The target was a glycolipid transfer protein-like protein from Pectinidae.

Target sequence: MANARTFFDREKFYDPVPEDGAIELDTFLGKTSQITVVFDHFGRVFSPVKSDMNSNIEKLRKVIAAKRESGGDYKTIQEIIEDEMARNTYQSKNSGTVAGIWLGRGLKFMYLFFEQLVSAHKGGDMTENNVAFVNEAYANSLKQHHNLISKGIFKVALHAAPNRSDLCRKLMKTPGDMEAKDINKEVLEEMEVYLVNLKNTVDTWNSQCMAITKDKYNSL

Starting binder sequence: MFEEILEKILDIFKQLREIQNPVLNPQFEPEFLDNPRYIKLIKEFKEVLKDFDKFIEEEKKKQ

A model of the two together, with the target as the first chain:
């Protein structure tokens, strides 16, 4: 595939969600591990978010690997959750259920932030300060699930959120002498294309986790 | 001042990861309430947040 001029190479794109809603785990985790690199461009204040997302990916991979060593397989998150609920292990620290739910919450934060940036660009909003966008994304994804430690980290992170042009410049592979407006336009237009499958995938993933865990979802 | 606060937060997070990984999954917190190192780190974290609140308050006065 042709390399994009931005971070959003086509190989990073999530596949379209199939009609039956079955998100294939190996592909999902591979695409997710590629996108968590974006937090390197948000500044080191977001390294805890990247760290925790990567830990959840690793826990899911370990659960899948253990199943394969026993001669079985997990193809979807539903299969992991159903199996762990049947065994009453879904609340374990190392469960695929807990890891999958929190990975989905982190990905929702990320796509909501991207949506804020794209929406602002399309509306002609040239605001450089991303604090409001980060805060809105946080409030609609992670905040309701976070304790004092996590809320404290994000409170500090909001103060250090990268401005729009700095972020976009870091997401352009070879910005050279390009003007900020041209870099921002190209990055945010590619981000909009990337978002289509990301949003659909994350919303489907989170809906599936919620539907299976029901009233337990918020306690996990 | 802000950079010093950030360094302390990231260092505390790094140390919390040695006890609990991932750190940002809060359902695990009650299991560590008797852990002396965890208790110490939480106390330090609360102190750094107080320093941050003071820093933000001082920034508002400069307006």
């Amino acid at each position: 595939m042709a390399n994009a001029r931005t971070f959003f190479d086509r190989e990073k794109f999530y596949d379209p969600v199939p009609e039956d809603g079955a998100i294939e785990l190996d592909t999902f985790l591979g695409k997710t591990s590629q996108i968590t690199v974006v937090f390197d461009h948000f500044g080191r204040v977001f390294s805890p978010v990247k760290s925790d997302m990567n830990s959840n990916i690793e826990k899911l991979r370990k659960v899948i690997a253990a199943k394969r060593e026993s001669g079985g397989d997990y193809k979807t998150i539903q299969e992991i959750i159903e199996d762990e609920m049947a065994r009453n292990t879904y609340q374990s620290k190392n469960s695929g259920t807990v890891a999958g739910i929190w990975l989905g919450r982190g990905l929702k934060f990320m796509y909501l932030f991207f949506e804020q940036l794209v929406s602002a660009h399309k509306g002609g909003d040239m605001t450089e300060n991303n604090v409001a966008f980060v805060n809105e994304a946080y409030a609609n994804s992670l905040k309701q699930h976070h304790n004092l430690i996590s809320k404290g980290i994000f409170k500090v992170a909001l103060h250090a959120a990268p401005n729009r042009s700095d972020l976009c410049r870091k997401l352009m592979k070879t910005p050279g002498d390009m003007e900020a407006k041209d870099i921002n336009k190209e990055v945010l237009e590619e981000m909009e294309v990337y978002l289509v499958n990301l949003k659909n995938t994350v919303d489907t993933w989170n809906s599936q986790c919620m539907a299976i865990t029901k009233d337990k979802y918020n306690s996990l | 001042m802000f950079e010093e606060i950030l360094e302390k937060i990231l260092d505390i997070f790094k140390q919390l990861r040695e006890i609990q990984n991932p750190v940002l999954n809060p359902q695990f917190e009650p299991e560590f309430l008797d852990n002396p190192r965890y208790i110490k780190l939480i106390k330090e974290f609360k102190e750094v947040l107080k320093d941050f609140d003071k820093f933000i308050e001082e920034e508002k006065k400069k307006q």

Every structure and binding effect described here was predicted by computation rather than measured.

The first mutant, I56K in the binder's third helix, left predicted binding essentially unchanged. Lysine lay against target H159 as isoleucine had, perhaps because its long hydrocarbon stem could stand in for a nonpolar side chain. The starting binder remained the parent sequence, the best design so far and the basis for the next comparison.

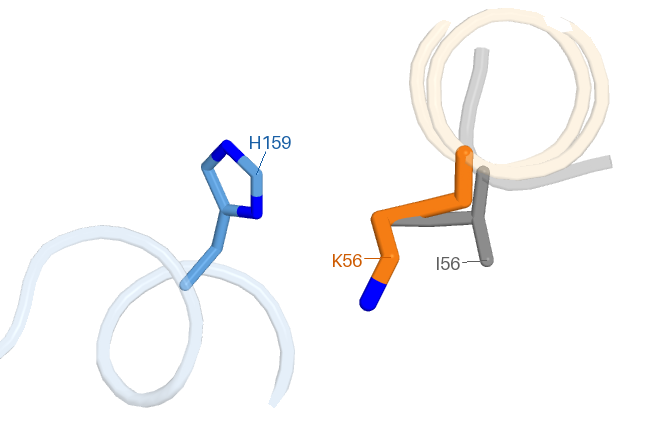
Binder I56K beside target H159, with the old side chain in gray, the new one in orange and the target in blue. These views use one predicted model apiece and draw its polar contacts as dashes; the discussion ignores those that don't recur across predictions.

L6Y+F28W+F32E was predicted to be deleterious. In the binder's first helix, L6 had rested on target R44 and V45, whereas the larger tyrosine met V156 and A160 instead. In the second helix, neither W28 nor E32 kept the contact with target K93 that F28 and, faintly, F32 had made. The added bulk may have fitted poorly, but no single replacement could be blamed.

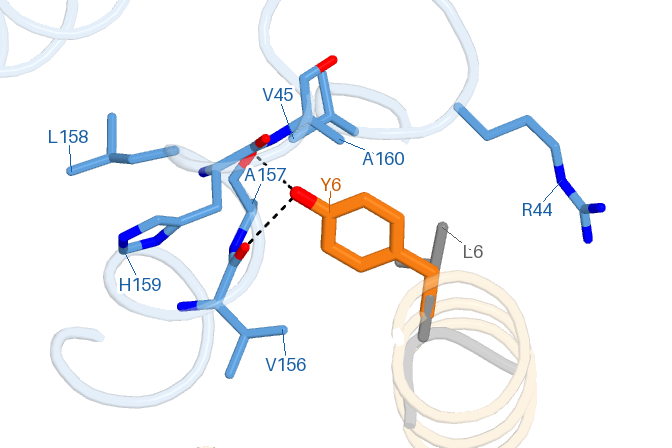
Binder L6Y among target R44, V45, V156 and A160.

Y38E, in the third helix, reduced predicted binding. Tyrosine had only grazed target I149, and glutamate made no stable contact. Farther away, binder N21 lost its hydrogen bonds to target S55 and K59. A charge near a nonpolar patch may have been unfavorable, or the ring may have supported the binder's own fold.

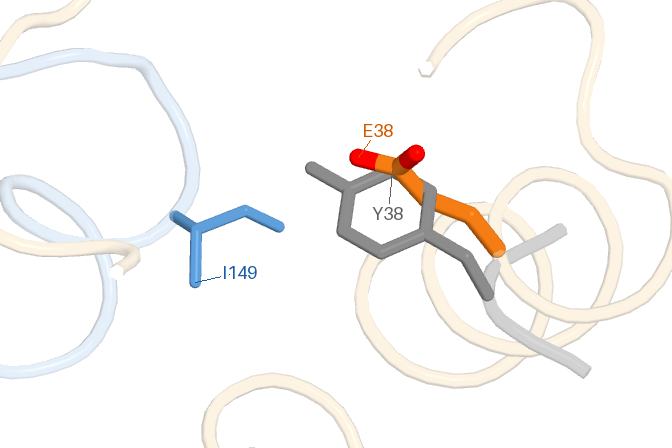
Binder Y38E with target I149.

With P22R+P26S+I56H, predicted binding was greatly reduced, and the binder could no longer be placed reliably on the target. In the parent sequence, loop residue P22 had touched target D52, P26 in the second helix had met target W102, H146 and N147, and I56 had lain on target H159. Proline restricts the backbone, so removing both may have loosened this region, although the histidine could also have contributed.

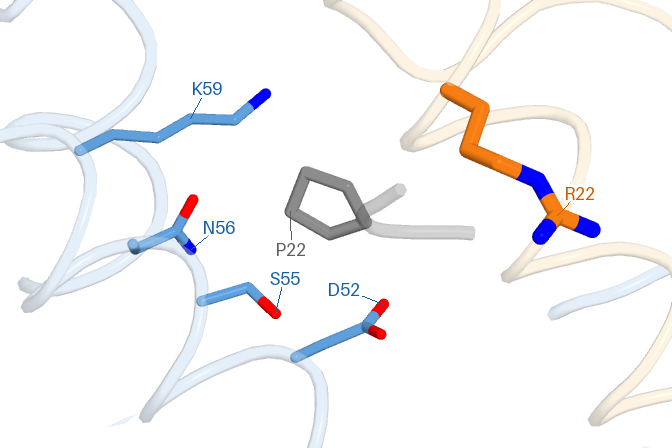
Binder P22R, overlaid on the parent's pose, with target D52, S55, N56 and K59.

The mutant E3M+F13M+F55V was predicted to be deleterious. In the first helix, M3 could not keep the salt bridge from E3 to target R44, and M13 touched target P48 and I153 where the phenyl ring had covered P48, S51 and D52. In the third helix, the shorter V55 lost contact with target H159. Any of these losses could have mattered.

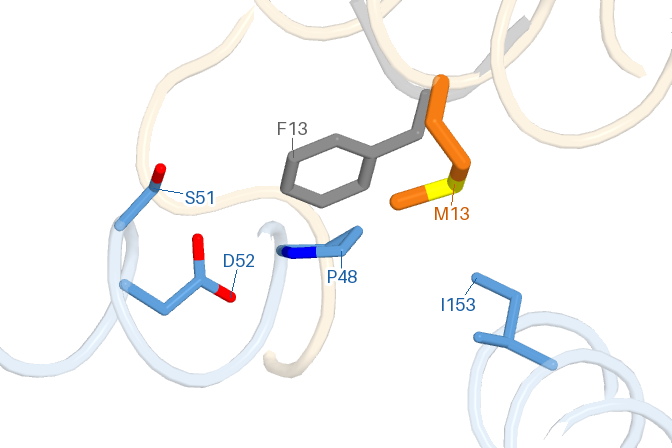
Binder F13M with target P48, S51, D52 and I153.

F2E+E31D+K46L sharply reduced predicted binding, leaving no trustworthy model of the complex. Near the binder's amino terminus, F2 had nestled against target V156, H159 and A160. E31 in the second helix had paired with target K93, and K46 in the third had touched target L148. Placing a carboxylate on the largely nonpolar site of F2 was a plausible cause, but that replacement was not tested alone.

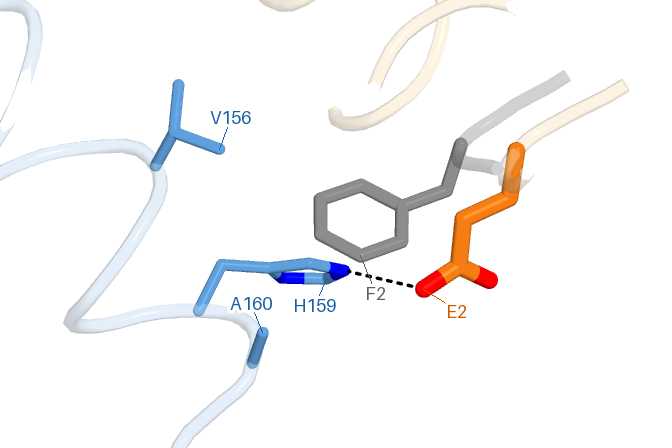
Binder F2E with target V156, H159 and A160.

E7R+L10M+N25S was predicted to be neutral. Reversing the charge at binder position 7, in the first helix, removed a salt bridge to target R44. Nearby, M10 kept the leucine's contact with target P48 while exchanging R44 for A157, and S25 in the loop still touched target W102. The salt bridge therefore seemed dispensable in this combination. The parent sequence was retained.

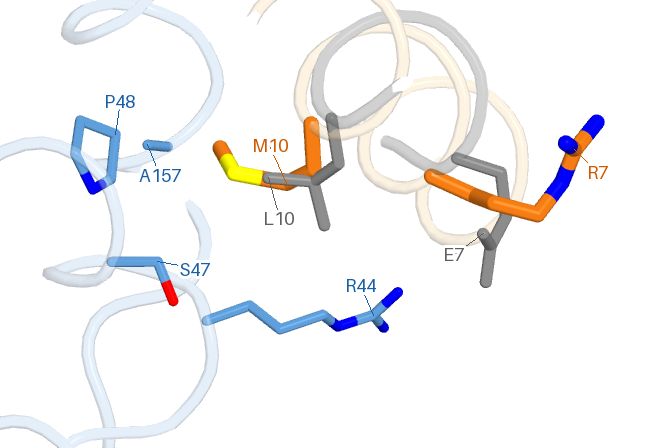
Binder E7R+L10M with target R44, S47, P48 and A157.

Predicted binding was reduced by L10E+F13I+K46I. Binder E10 formed a salt bridge with target R44, but the one from binder E7 disappeared, as did the leucine's contact with target P48. I13 touched target P48 and I153 but not S51 or D52, and I46 did not hold target L148. Both mutants lacking a ring at position 13 had now fared poorly, suggesting a preference for an aromatic residue, though each carried other replacements.

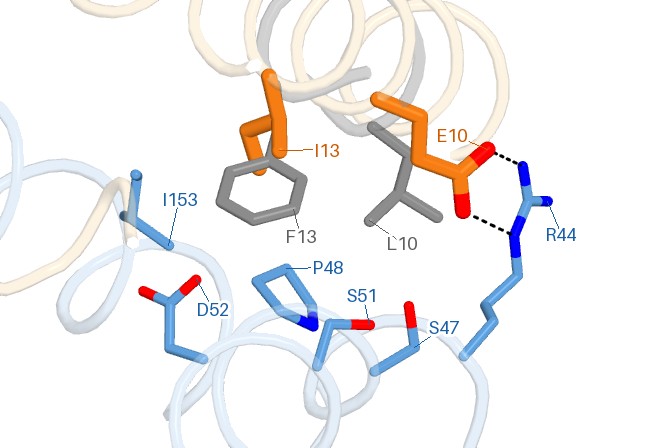
Binder L10E+F13I with target R44, P48, S51, D52 and I153.

Q27V, in the second helix, left predicted binding about unchanged. Glutamine had formed a hydrogen bond with target W102, whereas valine, whose side chain cannot do so, merely brushed target Q91 and V98. That bond apparently added little, as is common where water competes for polar groups. The replacement was not kept.

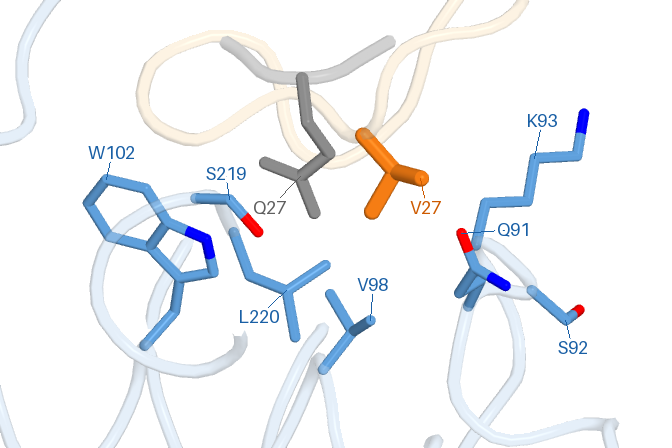
Binder Q27V with target Q91, V98 and W102.

N25Q, in the binder's loop, improved predicted binding. Glutamine preserved the asparagine's contact with target W102 and added a hydrogen bond to target N56. Elsewhere, binder R17 moved its hydrogen bond from target S55 to the backbone of P48. The extra methylene group probably brought the amide within reach of N56, a bond that neither asparagine nor the earlier serine had made. This mutant became the parent sequence.

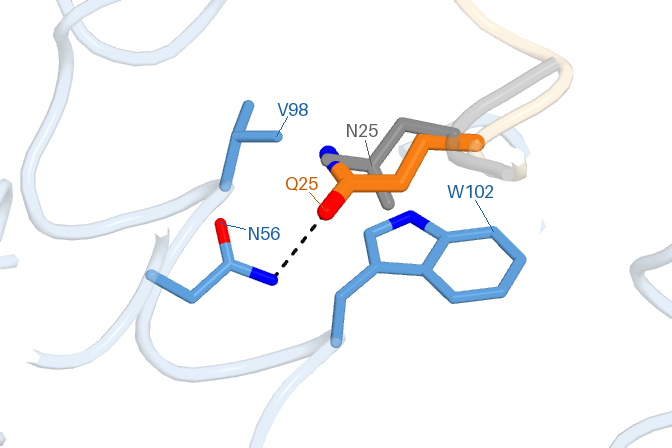
Binder N25Q with target N56, V98 and W102.

F52I, in the third helix, was predicted to be strongly deleterious. The phenyl ring had spanned target K155, V156 and H159, but isoleucine reached only K155 and V156. Contacts also shifted at a distance, where binder N21 lost its hydrogen bonds to target S55 and K59. Hydrophobic character alone was apparently insufficient, and the site probably favored a broad, flat ring able to reach the histidine.

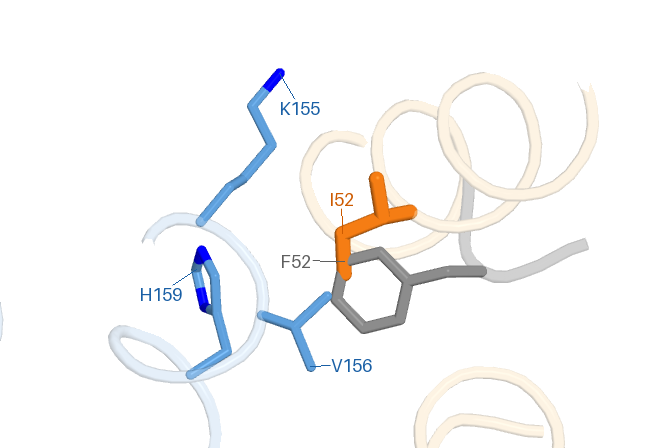
Binder F52I with target K155, V156 and H159.

L6V+L24F+I42K was predicted to be beneficial. In the loop, L24 had sat among target P48, V49, D52, S150 and I153. Phenylalanine kept these neighbors and extended to H146 and F154, although the backbone hydrogen bonds to D52 and S150 were lost. Binder V6 held target V45 but not R44, K42 in the third helix only skimmed target I149 where isoleucine had rested on it, and binder R17 lost its salt bridge to target D52.

Fuller occupation of a partly aromatic pocket by F24 may have outweighed these losses, but its contribution was not isolated. All three replacements joined N25Q in the parent sequence.

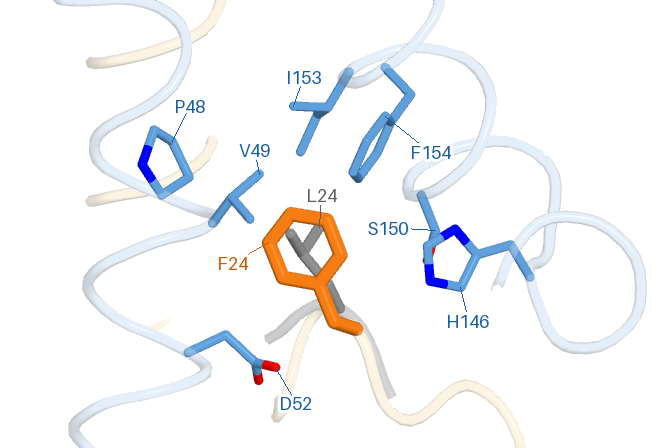
Binder L24F among target P48, V49, D52, H146, S150, I153 and F154.

The loop replacement Q20G left predicted binding effectively unchanged. Glutamine had made only glancing contact with target K93, while glycine formed a backbone hydrogen bond to it. Any gain may have been offset by glycine's flexibility, which makes a loop more costly to order. The parent sequence kept Q20.

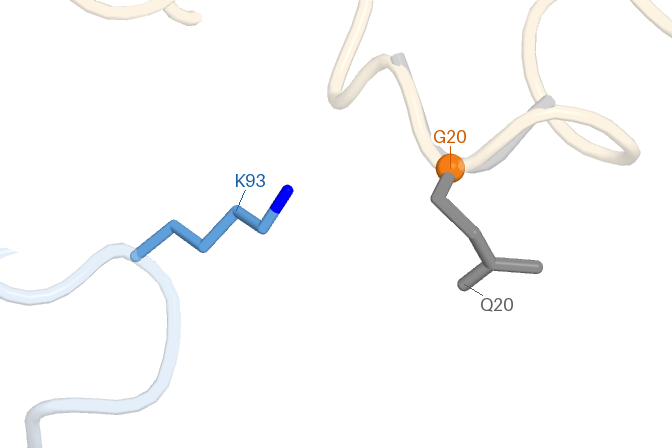
Binder Q20G with target K93.

K62R, near the end of the third helix, was predicted to be neutral. Neither side chain engaged the target in a lasting way, and the positive charge was conserved, so the interface had little reason to respond. This replacement was not carried forward.

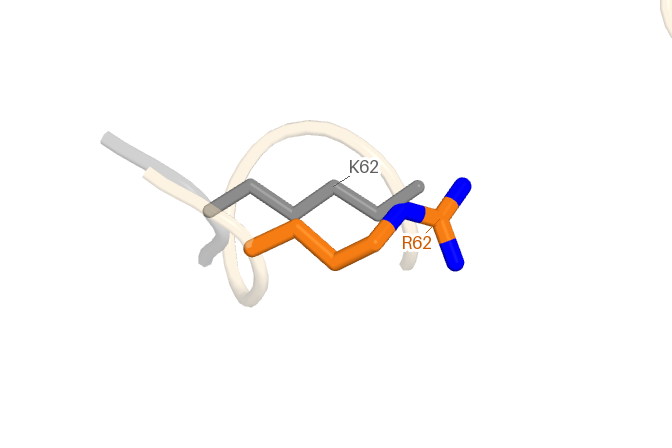
Binder K62R, with no target residue close enough to be drawn.

For F2Y+F13Y+F45M, predicted binding was roughly unchanged. Binder Y2 stayed on target V156, H159 and A160 and added a hydrogen bond to the V156 backbone. Y13 likewise stayed on target P48 and S51, adding hydrogen bonds to D52 and the P48 backbone. In the third helix, F45 had covered target L148, I149, G152 and I153, but methionine retained only I153. Gains and losses may have cancelled, or each may have been small. The parent sequence stood.

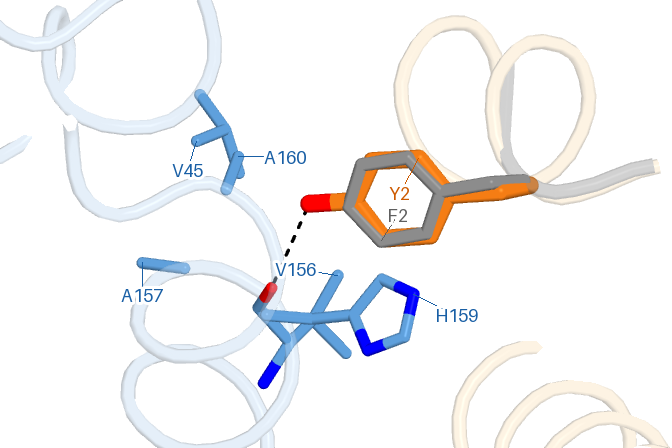
Binder F2Y with target V45, V156, H159 and A160.

P26I reduced predicted binding. At the start of the second helix, proline had fitted against target W102, H146 and N147, whereas isoleucine scarcely reached N147. Binder Q27 also let go of target L220, and binder F28 of target S92 and K93. The compact, rigid ring thus appeared both to fit the surface and to position its neighbors, consistent with the earlier mutant containing P26S.

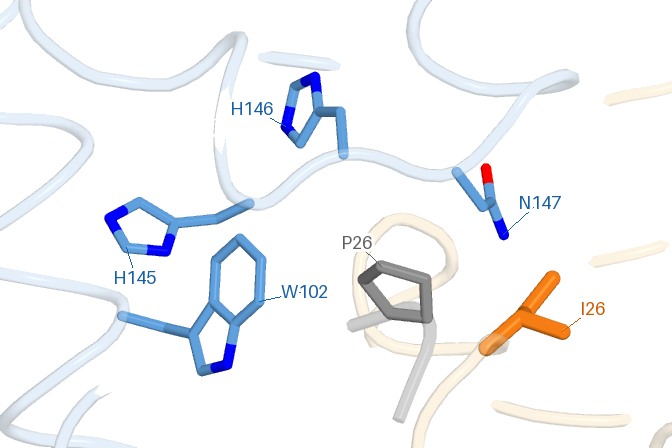
Binder P26I with target W102, H145, H146 and N147.

Q27M was predicted to be deleterious. In this parent sequence, glutamine had leaned on target L220, but methionine found no stable partner. Binder P26 shifted from target H146 and N147 toward L220, and binder F28 lost target S92. Since valine had been tolerated here in an earlier parent, the disturbance of P26 seemed a likelier cause than a strict need for glutamine.

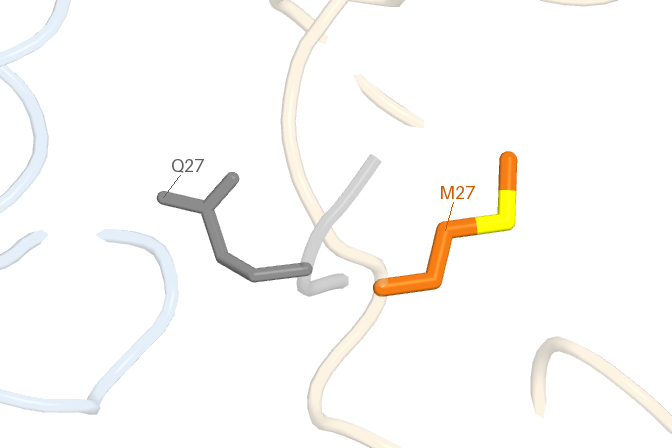
Binder Q27M, with the old binder overlaid on the new pose and no target residue near enough to be drawn.

N21Y, in the loop, improved predicted binding. The asparagine had once bonded to target S55 and K59, but in this parent sequence it had no persistent contact. Tyrosine formed a hydrogen bond with target N147, and binder K42 settled against target I149. The long, rigid side chain probably carried its hydroxyl to a partner that asparagine could not reach. The replacement was kept.

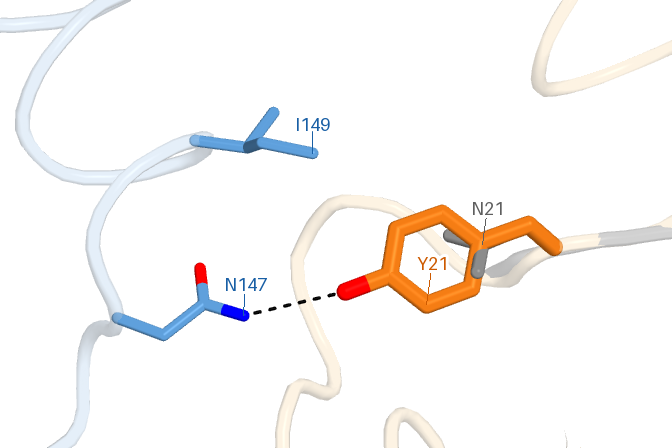
Binder N21Y with target N147 and I149.

The best design overall was therefore L6V+N21Y+L24F+N25Q+I42K. Its predicted binding was greatly improved over that of the starting binder, and its interface was modelled with confidence.

Final binder sequence: MFEEIVEKILDIFKQLREIQYPVFQPQFEPEFLDNPRYIKLKKEFKEVLKDFDKFIEEEKKKQ

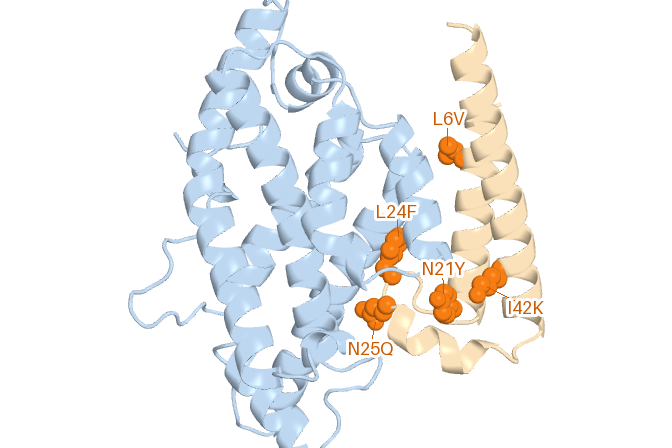
The whole final complex, with the target in pale blue, the binder in pale orange and the side chains that differ from the start as orange spheres.

Taken together, the predictions favored a binder that laid aromatic side chains on the target's helices. The clearest case was binder F52, against target K155, V156 and H159, where isoleucine was a poor substitute. Combined replacements suggested, less directly, a preference for phenylalanine at binder position 24, reaching target H146 and F154, and for phenylalanine or tyrosine at positions 2 and 13, facing target V156 and P48 respectively. A small nonpolar residue appeared to suit position 6, beside target V45.

In and around the binder's loop, the predictions favored proline at position 26 and polar groups with enough reach: glutamine at 25 for target N56 and tyrosine at 21 for target N147. Salt bridges seemed less decisive, since those from binder E7 and R17 could each be lost in combinations with no net predicted penalty. The replacements to avoid were F52I, P26I, Y38E and Q27M, each predicted to be deleterious alone. On the weaker evidence of combinations, the predictions also disfavored glutamate at the nonpolar positions 2 and 10, loss of the ring at 13, a bulky ring at 6 and branched nonpolar residues in place of K46.